# Reworking a minibinder against a MobA-like NTP transferase domain

The starting design was an 86-residue minibinder that laid its first strand and a helix against a MobA-like NTP transferase domain-containing protein from Gammaproteobacteria.

Target sequence: MTNKLSKPIIHACVLAAGQSSRFGKTKLTQIFRGLPMVQHALLAAQGACKNRVSLIVGHNADAVIEASGGLADSLILNSNFKNGLGSSIATAVNSTQQIADAVLIILGDQPLVSSQQLKMLIKTWSGSSNEIIASSYSGTEGPPILFPKDSYPSLINLKGELGAKKVMNNIQFSVKKIQLPSAGFDIDTQEDFNNLN

Starting design: MSSAEDDPPPSRFFAELEGGLYAEFYVYEEDGEIHVELVRLFNLSDDSSDDISDEELEELIEEAMKRIERLFRLYLRARRRRRRRR

Predicted structure:
């Protein structure tokens, strides 16, 4: 198994396609601790998956791309961003499944997630094609999530807000959970932004 | 290694054209021009838009290519502005 000695390829996808309805404006472009919010997630992704970072855009794509500062290695357009988080995950997996042994899904609105924490998720992954690594915070599981290759068929048609949880509940997959409290500080409202900035 | 390492890598864009039909594009800059190349079309569901005529499909692809070129130009501008902020 000569290729088994090769380091598995992990591709990071920063999801930035969603609407910011409760925030009242495009939150990912707002300056958070000296940088546009989306740049924090992109820098964390680059630290963990150097040169294998995609930015998924949709709502206000022009503004999000400009705020990204060119920190992504590729751009992915989700035309169906109104179909929720599931549609962005589906688009990310469809775009990267042929070049990655696993896809690391990262939200653009979790600016407190560090590259060191993402590296910990990657290090926890056994390399098994059926092992999902999920972050646990605030009494739930969610992104950052590492999705291995065997999960791709379940992800490529995903839609809605809760579809990823159905994939993680599927008995076919082994799910390992990593406590990641910093991911629980996602910014959904102007008040969240003000409290954490 | 020199200025060639400063050039952005090629990007891939994926866009839904209509009803579960997706297109993958390869996007790069060469000699100051942006090139957008269709790589493949693929259906993600059994309910893909079987009613799309060849003419409608060509129009959808061209519209996506124009939008992708515009978005990639913004990306290049943002990337260069960050590197040359002084």
């Amino acid at each position: 198994m000569t290729n088994k000695l090769s380091k598995p390829i992990i591709h990071a996808c920063v999801l930035a396609a969603g609407q910011s309805s409760r925030f009242g404006k495009t939150k990912l472009t707002q300056i958070f601790r000296g940088l546009p919010m989306v740049q924090h997630a992109l820098l964390a992704a680059q630290g963990a998956c150097k040169n294998r970072v995609s930015l998924i855009v949709g709502h206000n794509a022009d503004a999000v791309i400009e705020a990204s500062g060119g920190l992504a290695d590729s751009l992915i357009l989700n035309s169906n961003f109104k179909n929720g988080l599931g549609s962005s995950i589906a688009t990310a997996v469809n775009s990267t499944q042929q070049i990655a042994d696993a896809v690391l899904i990262i939200l653009g609105d979790q600016p407190l997630v560090s590259s060191q924490q993402l590296k910990m998720l990657i290090k926890t992954w056994s390399g098994s094609s059926n092992e999902i690594i999920a972050s646990s915070y605030s009494g739930t599981e969610g992104p950052p999530i590492l999705f291995p290759k065997d999960s791709y068929p379940s992800l490529i048609n995903l839609k809605g807000e809760l579809g990823a949880k159905k994939v993680m509940n599927n008995i076919q997959f082994s799910v390992k959970k990593i406590q990641l409290p910093s991911a629980g500080f996602d910014i959904d409202t102007q008040e969240d932004f003000n409290n954490l900035n | 290694m020199s200025s060639a390492e400063d050039d952005p890598p090629p990007s891939r864009f994926f866009a839904e054209l209509e009803g579960g039909l997706y297109a993958e594009f390869y996007v790069y800059e060469e000699d100051g021009e942006i090139h957008v190349e269709l790589v493949r079309l693929f259906n993600l569901s059994d309910d893909s838009s079987d009613d799309i005529s060849d003419e409608e499909l060509e129009e959808l692809i061209e519209e996506a290519m124009k939008r992708i070129e515009r978005l990639f130009r913004l990306y290049l501008r943002a990337r260069r502005r960050r590197r040359r902020r002084r």

The binder's first strand paired with the target strand running from Ser74 to Leu77. Its helix crossed target Asp62, Ile65 and Glu66 and reached the loop around target Gly69, while its third strand touched target Asn94.

All structures were predicted, and all changes in binding came from a computational model judging those interfaces, without measurement. Each round was compared with the parent sequence, the best design up to then. Below, residues belong to the binder unless marked as the target's.

## Round 1: methionine in place of Phe14, phenylalanine in place of Leu71, lysine in place of Arg82

Phe14, on the first strand, lay against target Ile76 and Ser95. On the helix, Leu71 touched target Asp62, Ile65 and Leu77, and Arg82 met target Gly69 and Leu71. The swaps brought a large predicted loss and were dropped. No reliable binding arrangement emerged, so no single swap could be blamed.

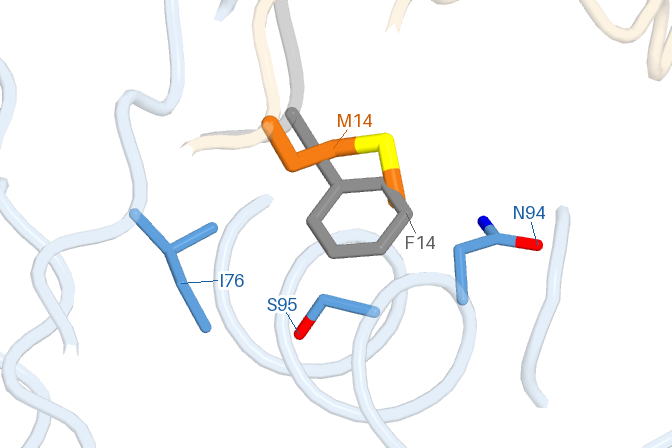
Methionine in place of Phe14 near target Ile76, Asn94 and Ser95, with the old side chain gray, the new orange and target residues blue. These views use one predicted model apiece and draw its polar contacts as dashes; the text counts only contacts that most of the models share.

## Round 2: isoleucine in place of Leu74, tryptophan in place of Arg82

Leu74, on the helix, touched target Asp62, and Arg82 hydrogen-bonded to the target Gly69 backbone. The pair was predicted to improve binding and entered the parent sequence. The binder shifted, with Ile74 also reaching target Ile65 and Glu66. Trp82 covered target Gly69 and Leu71 and hydrogen-bonded to target Gln39. Broader packing may explain the gain, though neither swap was isolated.

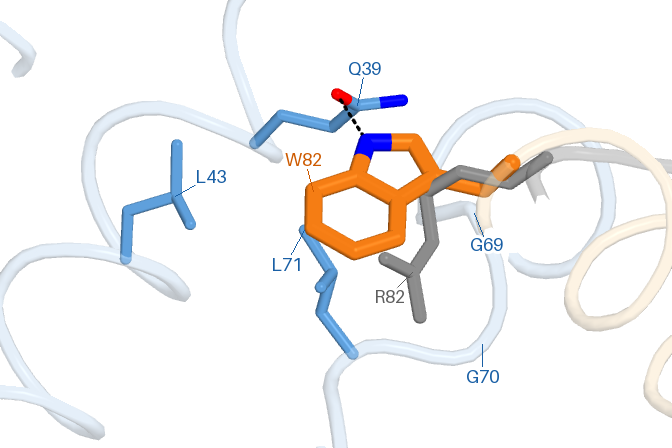
Tryptophan in place of Arg82, with target Gln39, Gly69 and Leu71.

## Round 3: asparagine in place of Ile74

Ile74 rested on target Asp62, Ile65 and Glu66. A large predicted loss followed, and isoleucine stayed. Asn74 hydrogen-bonded to target Asp62 but gave up the packing. Despite its acidic neighbors, this site apparently favored a nonpolar side chain able to cover target Ile65.

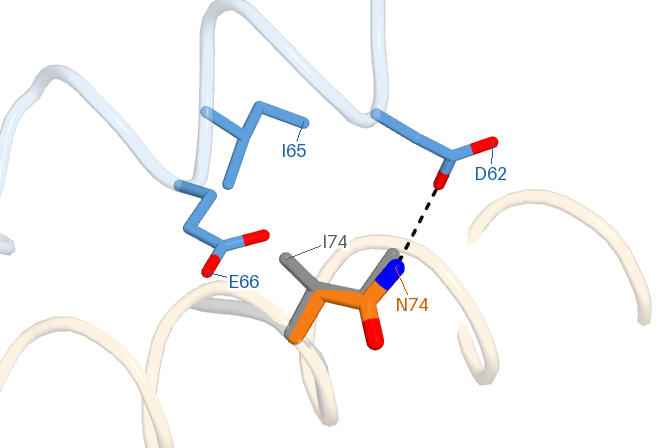
Asparagine in place of Ile74, with target Asp62, Ile65 and Glu66.

## Round 4: methionine in place of Leu41

Leu41, on the third strand, had no lasting target contact. Predicted binding held level, and leucine remained. Methionine made no lasting contact either, and small contact changes elsewhere brought no net benefit.

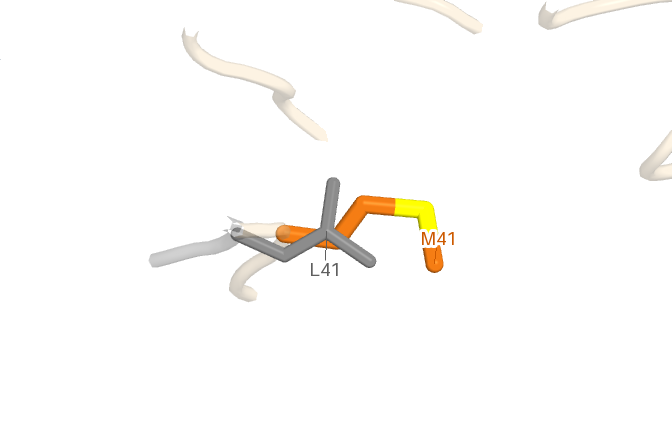
Methionine in place of Leu41, with no target residue close enough to show.

## Round 5: tyrosine in place of both Phe14 and Trp82

Phe14 paired through its backbone with target Leu75 and Leu77, while Trp82 hydrogen-bonded to target Gln39. The prediction hardly moved, so the parent sequence stood. Tyr14 kept the pairing and packing and added a hydrogen bond to the target Ser95 backbone. Tyr82 lost the bond but still covered the loop. Similar rings probably did similar work.

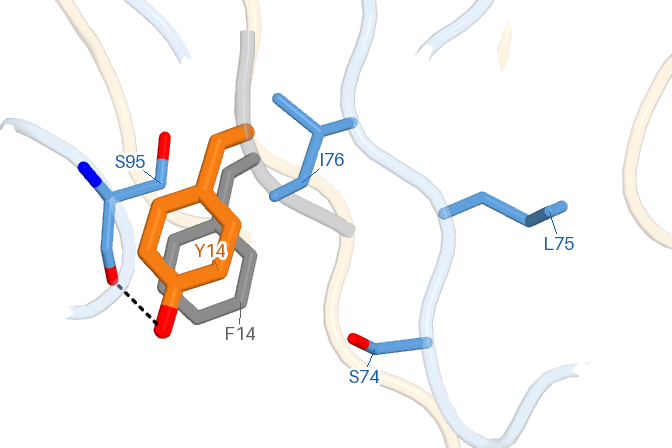
Tyrosine in place of Phe14, with target Leu75, Ile76 and Ser95.

## Round 6: tyrosine in place of Trp82

Trp82 lay over target Gly69 and Leu71 while bonding to target Gln39. This swap alone left predicted binding about the same and was not kept. Tyr82 packed against all of those residues, suggesting that the hydrogen bond was dispensable when a ring covered the patch.

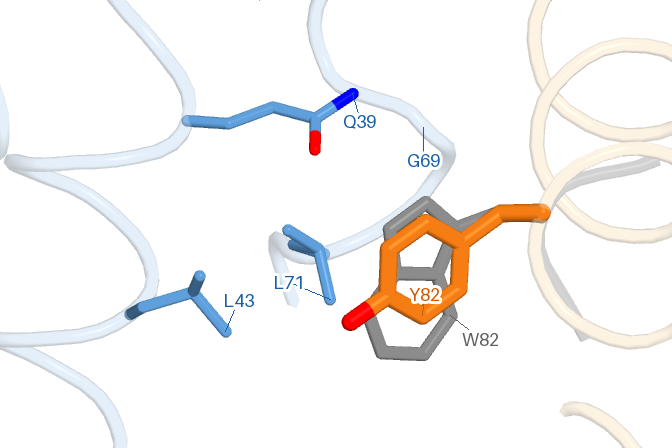
Tyrosine in place of Trp82, with target Gln39, Gly69 and Leu71.

## Round 7: glutamine in place of Arg12, leucine in place of Phe14, glutamate in place of Leu71

On the first strand, Arg12 grazed target Ser74 and Leu75, and Phe14 covered target Ile76 and Ser95. Leu71 sat against target Ala61, Asp62, Ile65 and Leu77. The set was predicted to impair binding severely and was discarded. The model found no dependable placement. As in round 1, the ring at 14 and the leucine at 71 had gone together; burying glutamate beside target Asp62 could also have been costly.

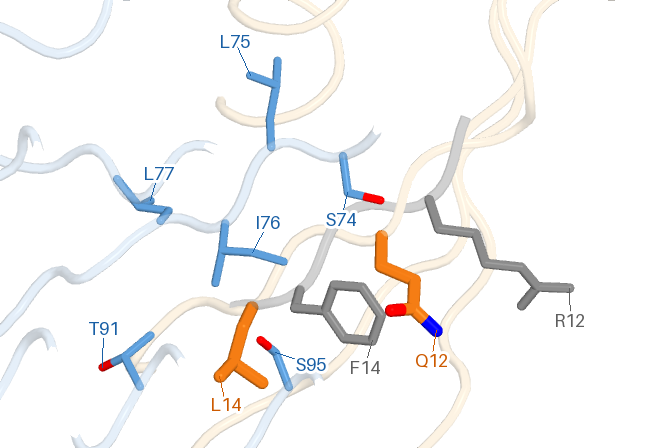
Leucine in place of Phe14 and glutamine in place of Arg12, with target Ser74, Leu75, Ile76 and Ser95.

## Round 8: lysine in place of both Tyr22 and Leu44

Tyr22, on the second strand, touched target Thr91 and hydrogen-bonded to target Asn94, which the loop residue Leu44 also met. There was no clear predicted change, and neither swap was retained. Lys22 only skimmed the target and Lys44 lost steady contact, so these peripheral contacts seemed to contribute little.

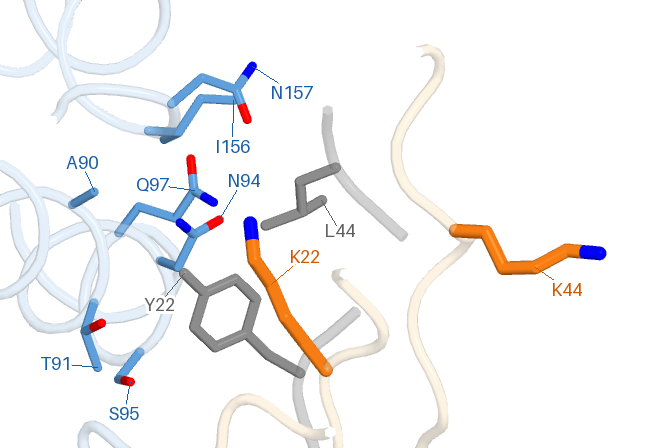
Lysines in place of Tyr22 and Leu44, with target Thr91, Asn94, Ile156 and Asn157.

## Round 9: valine in place of Leu44

Leu44 leaned on target Asn94. Predicted binding was essentially unchanged, and leucine stayed. The shorter valine merely brushed target Asn94 and Ile156, again suggesting an undemanding position.

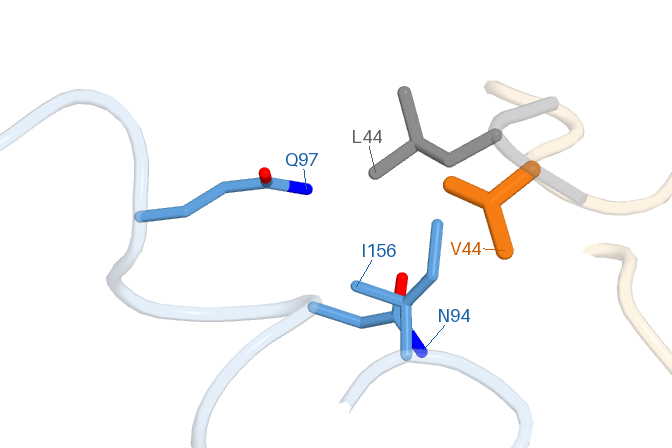
Valine in place of Leu44, with target Asn94, Gln97 and Ile156.

## Round 10: asparagine in place of Arg79, aspartate in place of Trp82

Arg79, on the helix, hydrogen-bonded to the target Gly70 backbone, and Trp82 covered the same loop. The pair gave a large predicted loss and was set aside. Asn79 kept contact without the bond, Asp82 scarcely reached target Gly69, and Ala78 lost its contact there. Both side chains were probably too short to hold the loop.

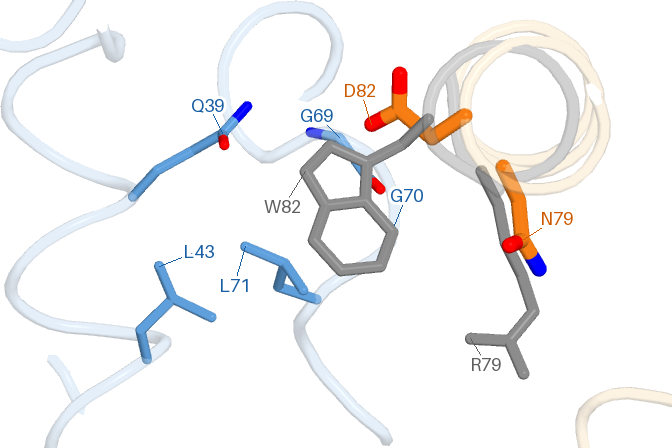
Aspartate in place of Trp82 and asparagine in place of Arg79, with target Gln39, Gly69, Gly70 and Leu71.

## Round 11: tyrosine in place of Phe14, arginine in place of Glu16, tyrosine in place of Arg79

Phe14 covered target Ile76, its strand neighbor Glu16 hydrogen-bonded to target Asn80, and Arg79 bonded to the target Gly70 backbone. Together the swaps were predicted to impair binding greatly, and none was kept. The binder shifted, both hydrogen bonds disappeared, and Trp82 lost target Gln39 and Leu71. Tyr14 kept its contacts and had been tolerated earlier, making the other swaps likelier causes.

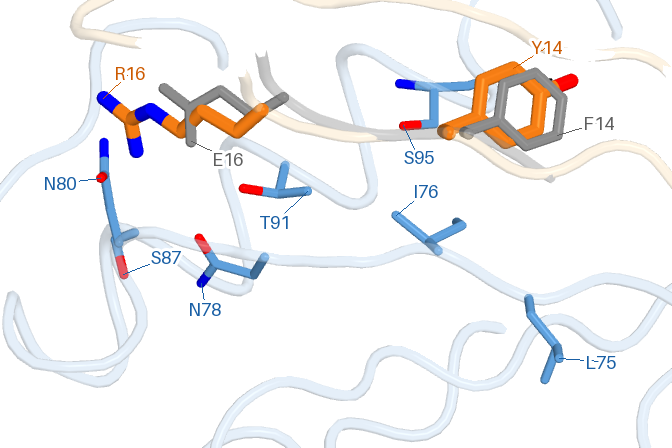
Tyrosine in place of Phe14 and arginine in place of Glu16, with target Ile76, Asn80 and Ser95.

## Round 12: valine in place of Ser11

Ser11, on the first strand, made glancing contact with target Asp73. The swap produced a predicted gain and joined the parent sequence. Val11 lightly touched target Asp73, Ser74 and Leu75, and Arg77 formed a salt bridge with target Glu66, while some other contacts faded. The contacts offered no clear explanation, though valine's preference for strands may have steadied the pairing.

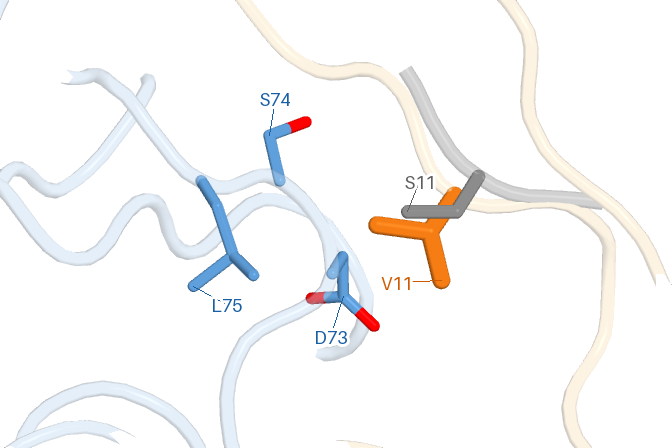
Valine in place of Ser11, with target Asp73, Ser74 and Leu75.

## Round 13: proline in place of Arg12

Arg12 hydrogen-bonded backbone to backbone with target Leu75. The result was neither a predicted gain nor a loss, and arginine remained. Pro12 touched target Ser74 and preserved the bond, presumably through its carbonyl, since proline has no amide hydrogen.

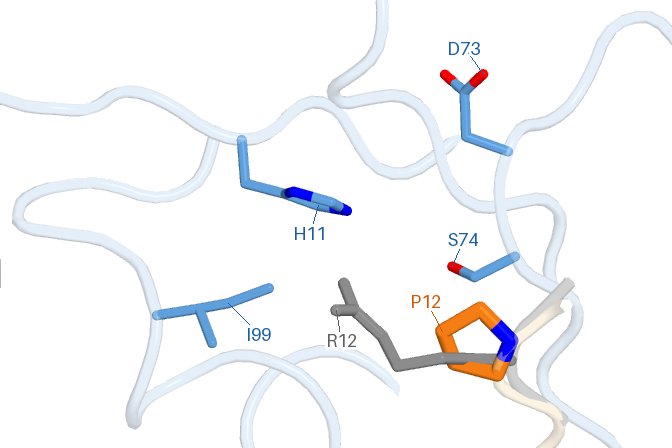
Proline in place of Arg12, with target His11, Asp73, Ser74 and Ile99.

## Round 14: glycine in place of Ser45

Ser45 sat in a loop without persistent target contact. Predicted binding stayed flat, and serine was retained. Glycine was likewise clear of the interface.

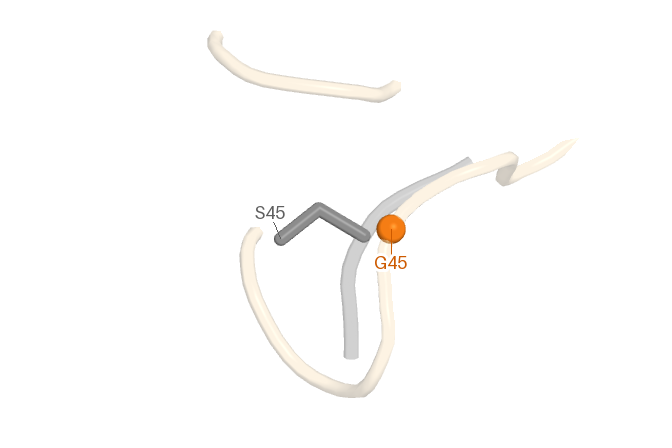
Glycine in place of Ser45, with no target residue close enough to show.

## Round 15: asparagine in place of Arg12

Arg12 met target Leu75 through its backbone. The swap made little predicted difference and was not adopted. Asn12 kept that bond, suggesting, like proline, that the backbone mattered here more than the side chain.

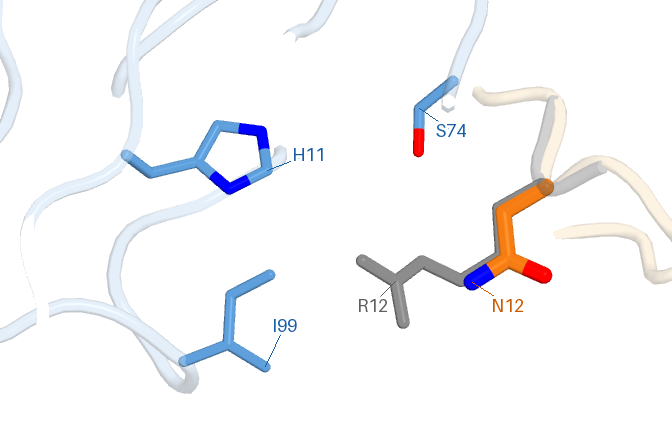
Asparagine in place of Arg12, with target His11, Ser74 and Ile99.

## Round 16: tyrosine in place of Phe14, tryptophan in place of Phe42, tyrosine in place of Trp82

Phe14 covered target Ile76 and Ser95, Phe42 on the third strand just reached target Asn94, and Trp82 bonded to target Gln39. The combination was predicted to improve binding and became the parent sequence. Trp42 packed against and hydrogen-bonded to target Asn94, Tyr14 kept its contacts, and Tyr82 traded its bond for packing. The tyrosines had been neutral in round 5, which pointed toward Trp42, but it was never tested alone.

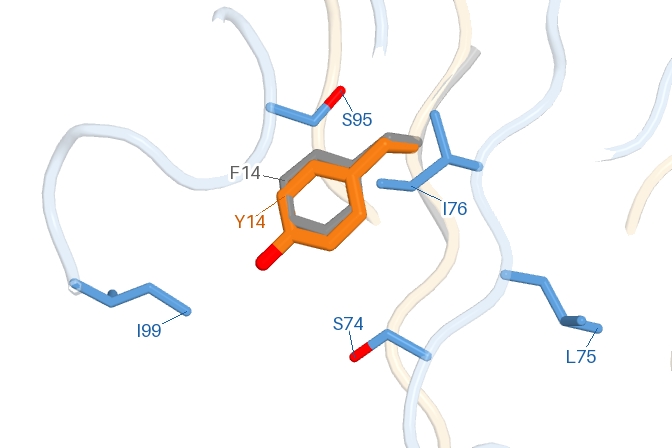
Tyrosine in place of Phe14, with target Ile76, Ser95 and Ile99.

## Round 17: proline in place of Gly19

The loop residue Gly19 had no regular contact with the target. The prediction was much the same, so glycine stayed. Proline also sat outside the interface, where its rigidity apparently mattered little.

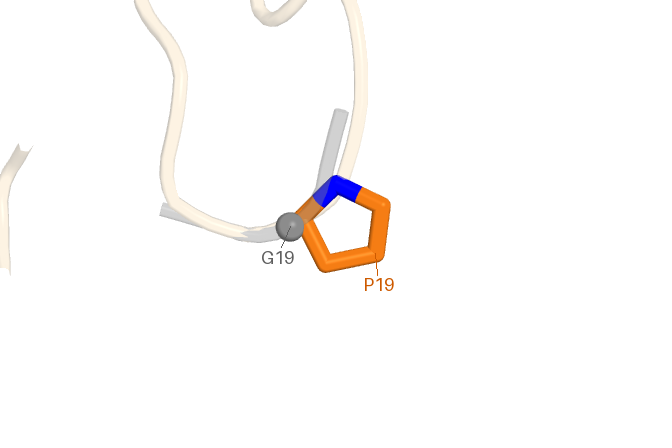
Proline in place of Gly19, with no target residue close enough to show.

## Round 18: valine in place of Ala15

Ala15, on the first strand, touched target Leu77. No appreciable predicted change followed, and alanine was kept. Val15 reached the same residue, its extra bulk finding no new partner, while Arg81 lost its salt bridge to target Glu66.

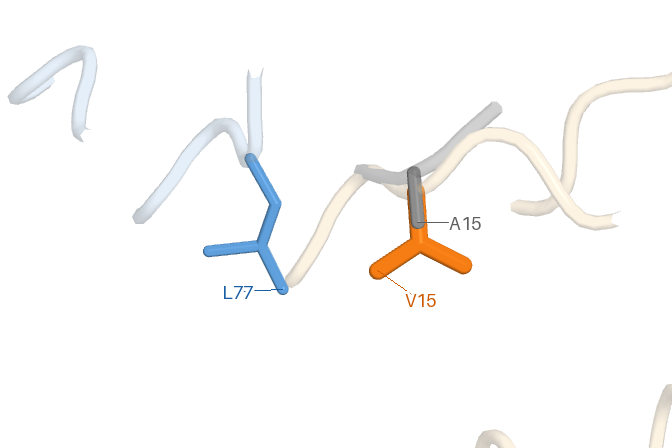
Valine in place of Ala15, with target Leu77.

## What the predictions favored

The best design came from round 16, carrying Val11, Tyr14, Trp42, Ile74 and Tyr82. It showed a large predicted gain over the start, with a confidently modelled interface.

Final design: MSSAEDDPPPVRFYAELEGGLYAEFYVYEEDGEIHVELVRLWNLSDDSSDDISDEELEELIEEAMKRIERLFRIYLRARRRYRRRR

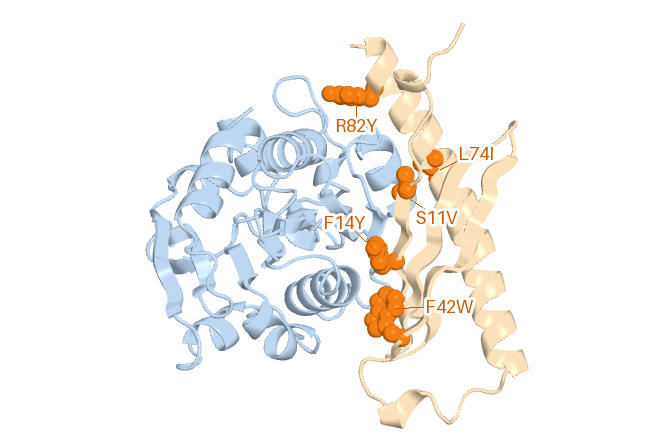
The final complex, with the target pale blue, the binder pale orange and side chains differing from the start as orange spheres.

The predictions favored a binder strand paired with target Leu75 and Leu77, with valine at 11, an aromatic ring at 14 over target Ile76 and Ser95, and Glu16 bonding to target Asn80. Tryptophan at 42 appeared to suit target Asn94.

Along the helix, they favored nonpolar Leu71 and Ile74 against target Ile65, flanked by Arg70 and Arg81 pairing with target Asp62 and Glu66. Tyr75, Arg79 and either tryptophan or tyrosine at 82 held the target's glycine loop. Positions 12, 15, 19, 22, 41, 44 and 45 tolerated the swaps tried.

The clearest thing to avoid was asparagine at 74. Large predicted losses also accompanied replacing the ring at 14 along with Leu71, shortening 79 and 82 together, and changing Glu16 along with Arg79, although those combinations left each swap's share uncertain.